User: What surface does this nanobody cover on its target, a four-helix bundle protein from Bacteroidota?

Target: MSGKIERFEDLTCWQSARDLVKLVFIHSRQGELSHDWDMRSQLKRAALSSQNNIAEGFCRYYKNEFIRFLDIAQSSVGEIQSMCYNLEDLDYLPVEAIEEIRSKATETRSRTLGLIRYLSTGRKTSENNPNA

Starting nanobody: EVQLVESGGGVVQPGGSLRLSCVASRISVSTNTMAWYRQTPGNQRDWLATIREDGIIRYADSVKGRFTVSRDNAKNTVYLQMNSLRPEDTALYYCRDITLDYWGQGTLVTVSS

Modelled complex:
Amino acid sequence: MSGKIERFEDLTCWQSARDLVKLVFIHSRQGELSHDWDMRSQLKRAALSSQNNIAEGFCRYYKNEFIRFLDIAQSSVGEIQSMCYNLEDLDYLPVEAIEEIRSKATETRSRTLGLIRYLSTGRKTSENNPNA
Amino acid sequence: EVQLVESGGGVVQPGGSLRLSCVASRISVSTNTMAWYRQTPGNQRDWLATIREDGIIRYADSVKGRFTVSRDNAKNTVYLQMNSLRPEDTALYYCRDITLDYWGQGTLVTVSS
């Protein structure tokens, strides 16, 4: 959805994070990764954190809180990017599967950082909701 | 709408070469991870090669040393150079944007004597 933003589902960074969650969960059931409970858990937690922090931030009343949650979300995606090196080093997934996760993580982080930049250039960080 | 259009398939003798092209529209091949796959009848699509937005390239073991991926950003095109072709390389070859999960229609390569 590239038009009017009325709900967190309209955000392309949220849409990308949702896709990232799906990829992480699907691939966690495969290969040697499926046998490493700790790595699976950390990947899933980071993916869900990214999606949920975008949604939670959008639901906050103040723009500076939205930016704060977006920063948490993009950091959580960074954890996934980091763990992709471990997946490769340990041969935990086929190269194609790792690239699916890595490229979606890169897109998600890029879109989230872009939204942070957009929000930061529009108003001061201390601005409150006009109706509050 | 996003389109990926493969071309360059055909019939070639064993040991021969072909160069496949994938022209993209409505997306940029320079910002996304692009890949080549192939499919024989009754089988799943097999991954062959990936070219990342940062230029890192990976190959499946079955084609390493024989196939080369490249990209021309000005033409928004990804290439697959296939050398030393064998009958087992006969397949329908697909281009994919892995990042956004778009597929081309495929181009047929037949390697036979």

Model: It covers a helical, glutamate-rich face including target E88, E96, E99 and E100, alongside V95 and R102. Numbering is sequential along each chain. All structures and binding effects here come from computation, not measurement.

User: Is E53P/D101N an improvement on the starting design?

Model: No, it is predicted to be on par. Proline in CDR2 gives up the salt bridge to target R102, and binder T33 loses its hydrogen bond there. Position 101 in CDR3 makes no lasting contact either way. The contacts don't explain why these losses are tolerated.

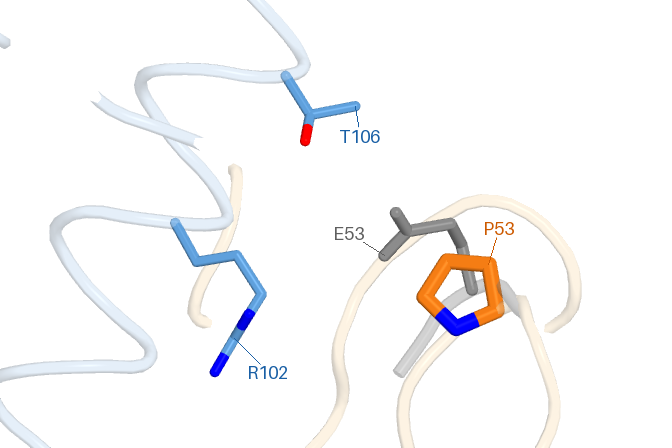
E53P near target R102 and T106, with the old side chain gray, the new one orange and target residues blue. Throughout, dashed lines are the polar contacts of just the one model drawn; the description keeps to bonds found in a majority of the models.

User: Which binds more strongly, R52E or the start?

Model: The start, by a large predicted margin. R52 in CDR2 packs against target E99 and R102 and forms a salt bridge with E99. Glutamate probably turns that attraction into repulsion, and the variant has no reliable placement.

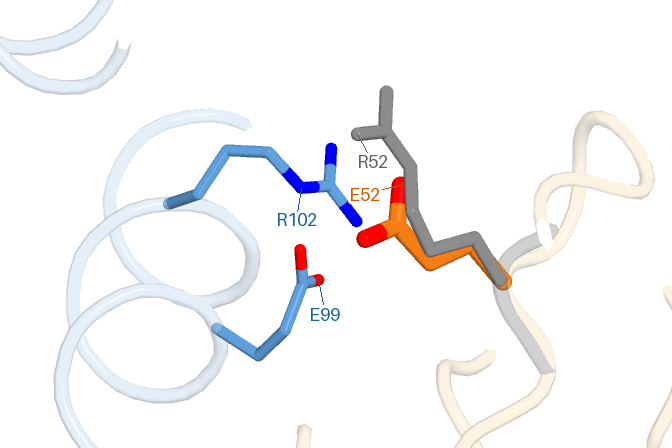
R52E overlaid on the earlier pose, near target E99 and R102.

User: How would you rate T33E/T50S?

Model: Most likely very harmful to predicted binding, with no trustworthy pose. T33 in CDR1 hydrogen-bonds to target R102, while T50 in CDR2 grazes E99. Another acid may be unwelcome on this face, but the edits aren't separated.

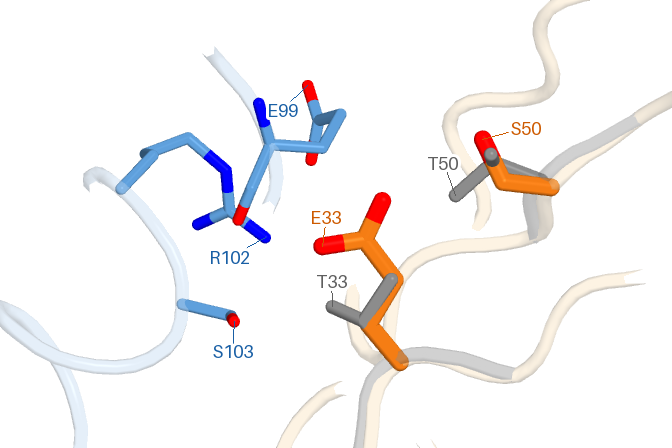
T33E/T50S overlaid on the earlier pose, near target E99, R102 and S103.

User: What would you anticipate from R52N/I98V?

Model: A steep predicted decline, with docking uncertain. Asparagine cannot replace arginine's salt bridge to target E99, and valine shortens the CDR3 side chain resting on target E100. Either could contribute.

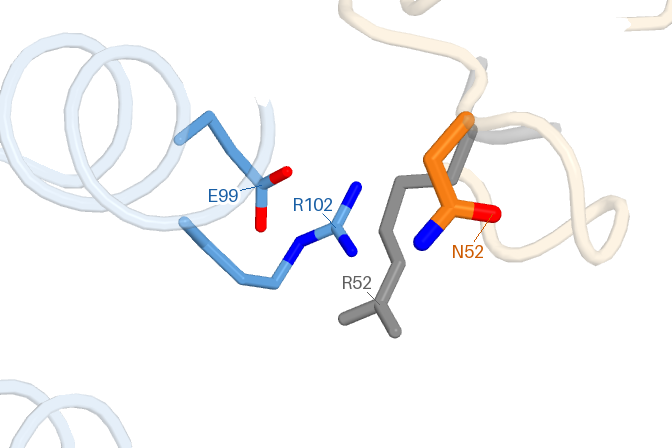
R52N overlaid on the earlier pose, near target E99 and R102.

User: Will the target be bound less tightly after R52Q/R58T?

Model: Yes, far less tightly in the prediction, and no clear pose emerges. Both CDR2 arginines become neutral, presumably sacrificing their salt bridges to target E99 and E88. R58 also normally packs against target V95.

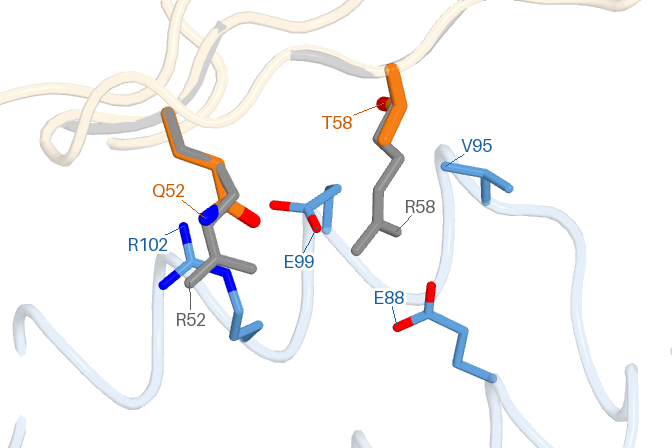
R52Q/R58T overlaid on the earlier pose, near target E88, V95, E99 and R102.

User: Would R52H/I98K count as affinity maturation?

Model: No, predicted affinity erodes sharply, leaving the binding mode unresolved. Histidine is shorter than arginine and mostly neutral, so it probably pairs poorly with target E99. Lysine replaces isoleucine's packing on target E100 with a possible charge pair, but that doesn't rescue the variant.

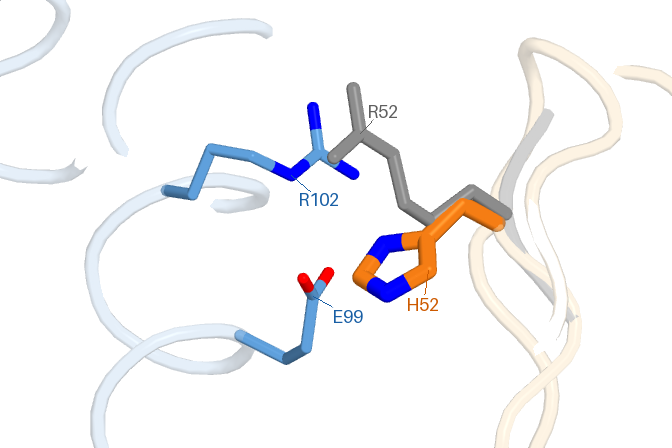
R52H overlaid on the earlier pose, near target E99 and R102.

User: Does T33L/I98R improve on the start?

Model: No, it is a large predicted step backward, without a dependable pose. Leucine lacks threonine's hydroxyl for bonding to target R102, and arginine may crowd the space beside target E100.

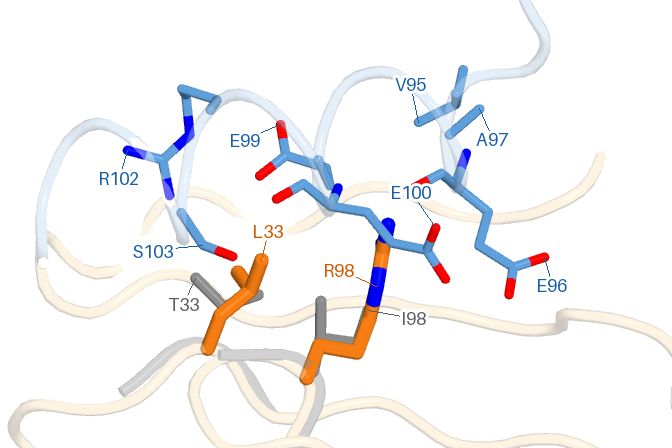
T33L/I98R overlaid on the earlier pose, near target E96, E99, E100 and R102.

User: How does E53P alone rank against the start?

Model: The start is predicted to bind more strongly, and the variant's placement is uncertain. Removing the salt bridge to target R102 plausibly costs something, although the contacts don't reveal why adding D101N offsets it.

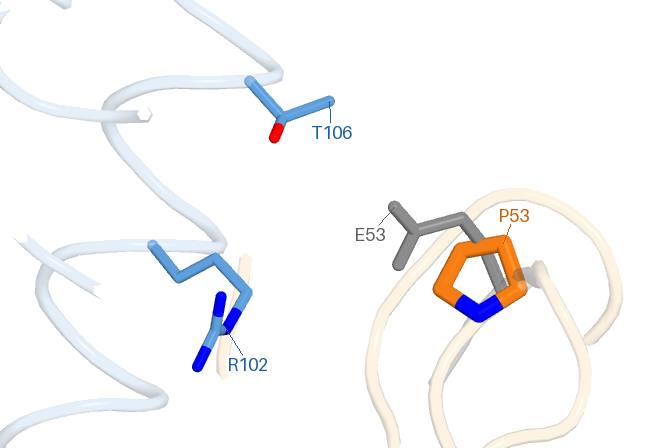
E53P near target R102 and T106.

User: How would you rate L100Q?

Model: Most likely beneficial, according to the prediction. This CDR3 leucine only brushes target E107, whereas glutamine hydrogen-bonds to it, and binder I98 gains packing on target E99. An amide seems to suit these charged surroundings better than a hydrocarbon. This becomes the best design so far.

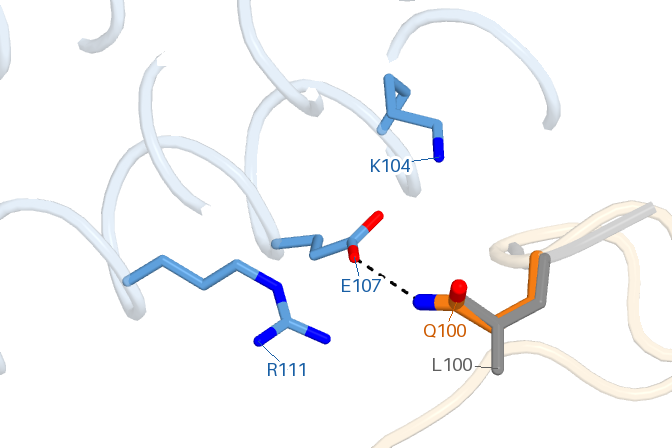
L100Q near target K104, E107 and R111.

User: What would you expect from adding T99R?

Model: A large predicted decline, with no settled pose. Binder T99 in CDR3 lies against target S103 and E107, and its backbone hydrogen-bonds to K104. Arginine is probably too bulky for that close approach.

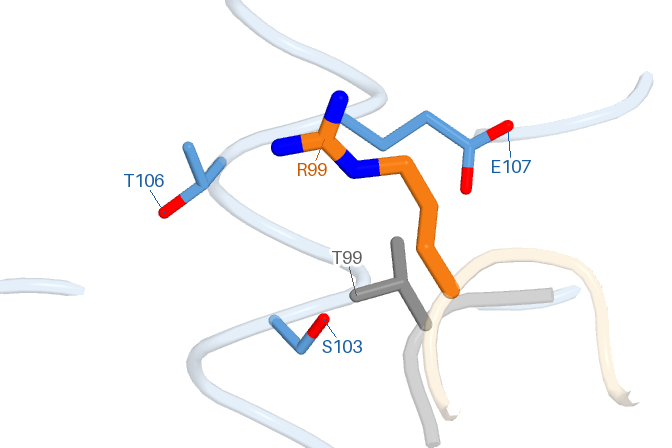
T99R near target S103, T106 and E107.

User: Does R96T loosen binding relative to the best design so far?

Model: Yes, greatly, in the prediction, and the complex becomes uncertain. R96 in CDR3 forms a salt bridge with target E100. Threonine has neither the reach nor the charge, suggesting that this pairing is an anchor.

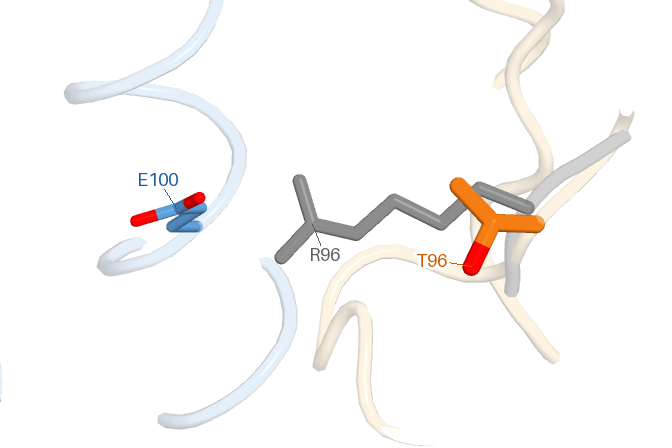
R96T overlaid on the earlier pose, near target E100.

User: Would R96V/T99F mature affinity?

Model: No, computed affinity falls steeply, and no convincing pose appears. Valine cannot pair with target E100, while phenylalanine may be too large against S103 and E107. Both readings fit the earlier single edits.

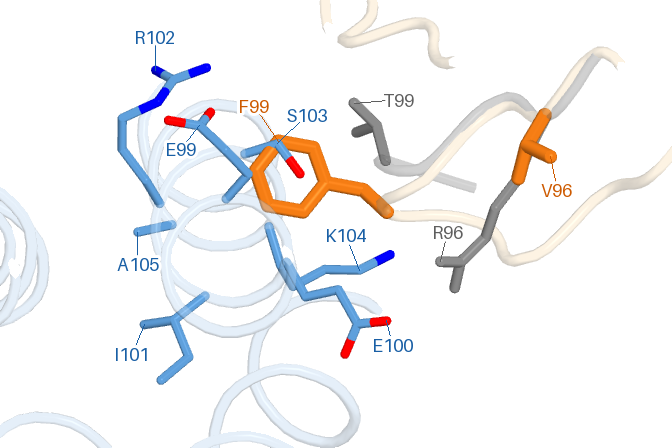
R96V/T99F overlaid on the earlier pose, near target E100, S103 and K104.

User: Is I98M/T99P an improvement over the best design so far?

Model: Yes, a large predicted improvement, and both edits carry forward. Methionine keeps the packing on target E99 and E100 and also reaches S103. Proline retains threonine's contacts, including the backbone bond to K104, and may stiffen the loop.

Binder T50 gains a hydrogen bond to target E99, and binder Q100 switches partners from E107 to R111. Binder T33 gains packing on S103, while R52 loses its packing on E99. Neither edit can be credited alone.

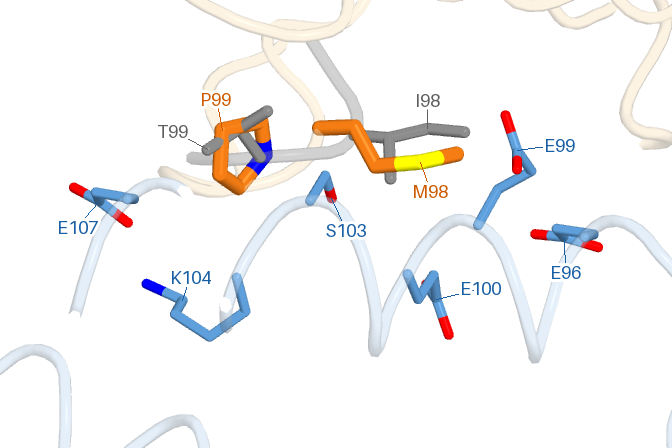
I98M/T99P near target E99, E100, S103, K104 and E107.

User: Which binds more strongly, T31I or the best design so far?

Model: Neither; they look equivalent in the prediction. This CDR1 position has no persistent target contact with either side chain, so the edit isn't kept.

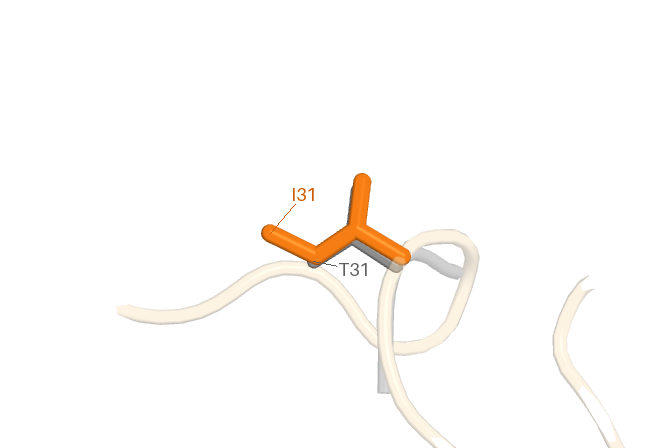
T31I, with no target residue close enough to be drawn.

User: How would you rate P99T/Q100E?

Model: Most likely very harmful to predicted binding. Threonine loses proline's packing on target S103. The new glutamate forms a salt bridge with target R111 but sits near the like-charged E107. Binder R52 regains packing on target E99 but loses that salt bridge, and binder T33 and E53 lose their bonds to R102, suggesting a wider disturbance.

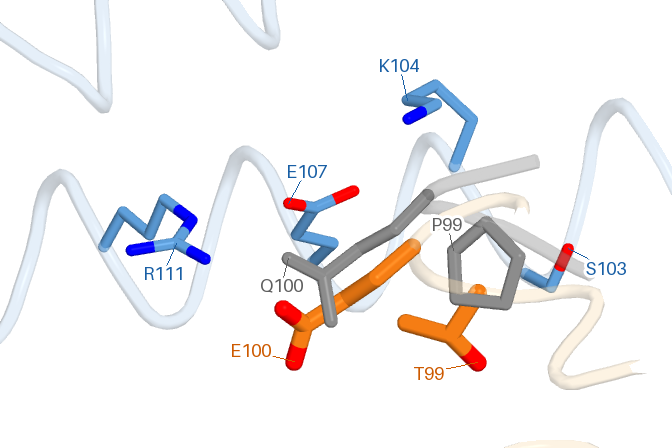
P99T/Q100E near target S103, K104, E107 and R111.

User: What would you anticipate from T50N/I57T?

Model: A predicted improvement, making this the best design so far. In CDR2, asparagine keeps threonine's hydrogen bond and packing with target E99, while position 57 stays out of steady contact. Binder R58 gains packing on target E99 and P99 on K104, though T33 loses its packing on S103. The fit may shift subtly, but which edit helps is unclear.

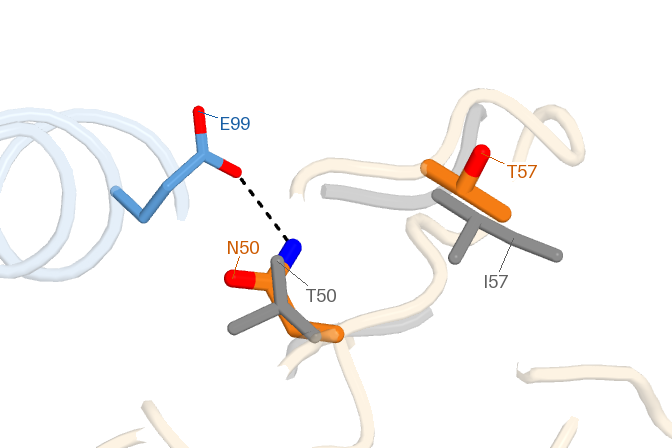
T50N/I57T near target E99.

User: Will the target be held less tightly after M98A/Q100H?

Model: Yes, much less tightly in the prediction, with no credible pose. Alanine removes most of the side chain covering target E99 and E100, and histidine may not reproduce glutamine's hydrogen bond to R111.

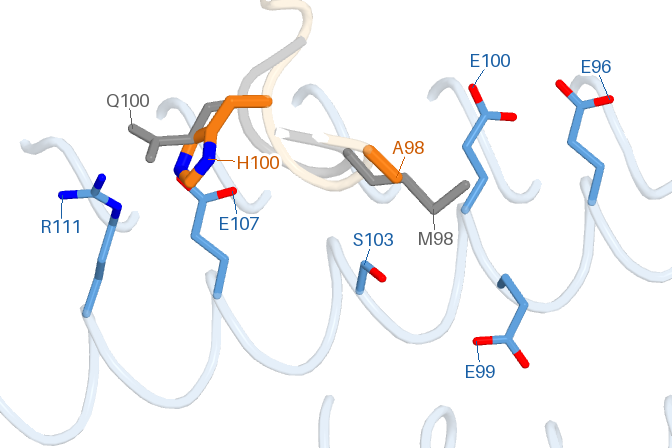
M98A/Q100H near target E99, E100, E107 and R111.

User: Would M98I/Q100E be an affinity-maturing change?

Model: No, predicted affinity erodes badly. Isoleucine packs on target E100 but loses methionine's contact with E99. The binder's new glutamate again pairs with target R111 while approaching E107. Both variants containing Q100E fare poorly, suggesting repulsion, although each also undoes another edit.

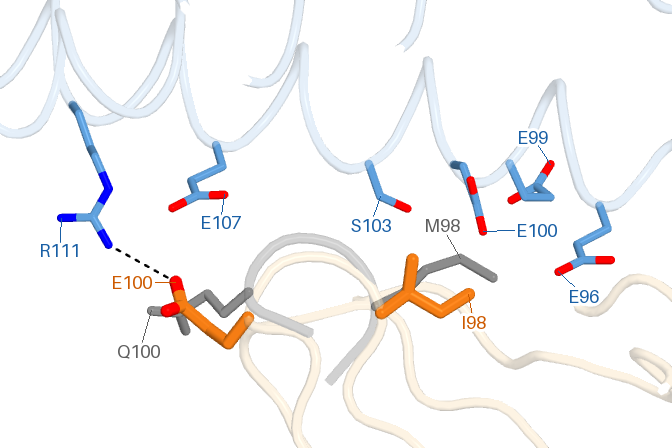
M98I/Q100E near target E99, E100, E107 and R111.

User: Which design is best overall?

Model: The one carrying T50N/I57T/I98M/T99P/L100Q. It is predicted to bind far better than the start, with a confidently modelled interface.

Final nanobody: EVQLVESGGGVVQPGGSLRLSCVASRISVSTNTMAWYRQTPGNQRDWLANIREDGITRYADSVKGRFTVSRDNAKNTVYLQMNSLRPEDTALYYCRDMPQDYWGQGTLVTVSS

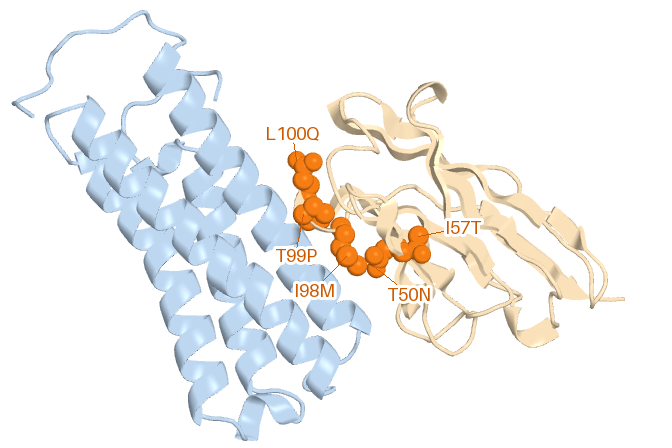
The final complex, with the target pale blue, the binder pale orange and side chains differing from the start as orange spheres.

User: What does this target want from a binder?

Model: The predictions favor long, positive side chains facing its glutamates: binder R52 with target E99, R96 with E100 and, less directly tested, R58 with E88. Binder E53 complements target R102, and N50 hydrogen-bonds to target E99. Framework Y37 bonds to target E96 and W47 packs on V95 and E96, though neither is varied.

In CDR3, they favor flexible, hydrophobic M98 together with compact P99 against the helix, followed by neutral, polar Q100 reaching target R111. They argue against replacing binder R52 or R96 and against bulk at binder position 99. On evidence from paired edits only, they also disfavor short or positive side chains at binder position 98 and acids at 33 or 100.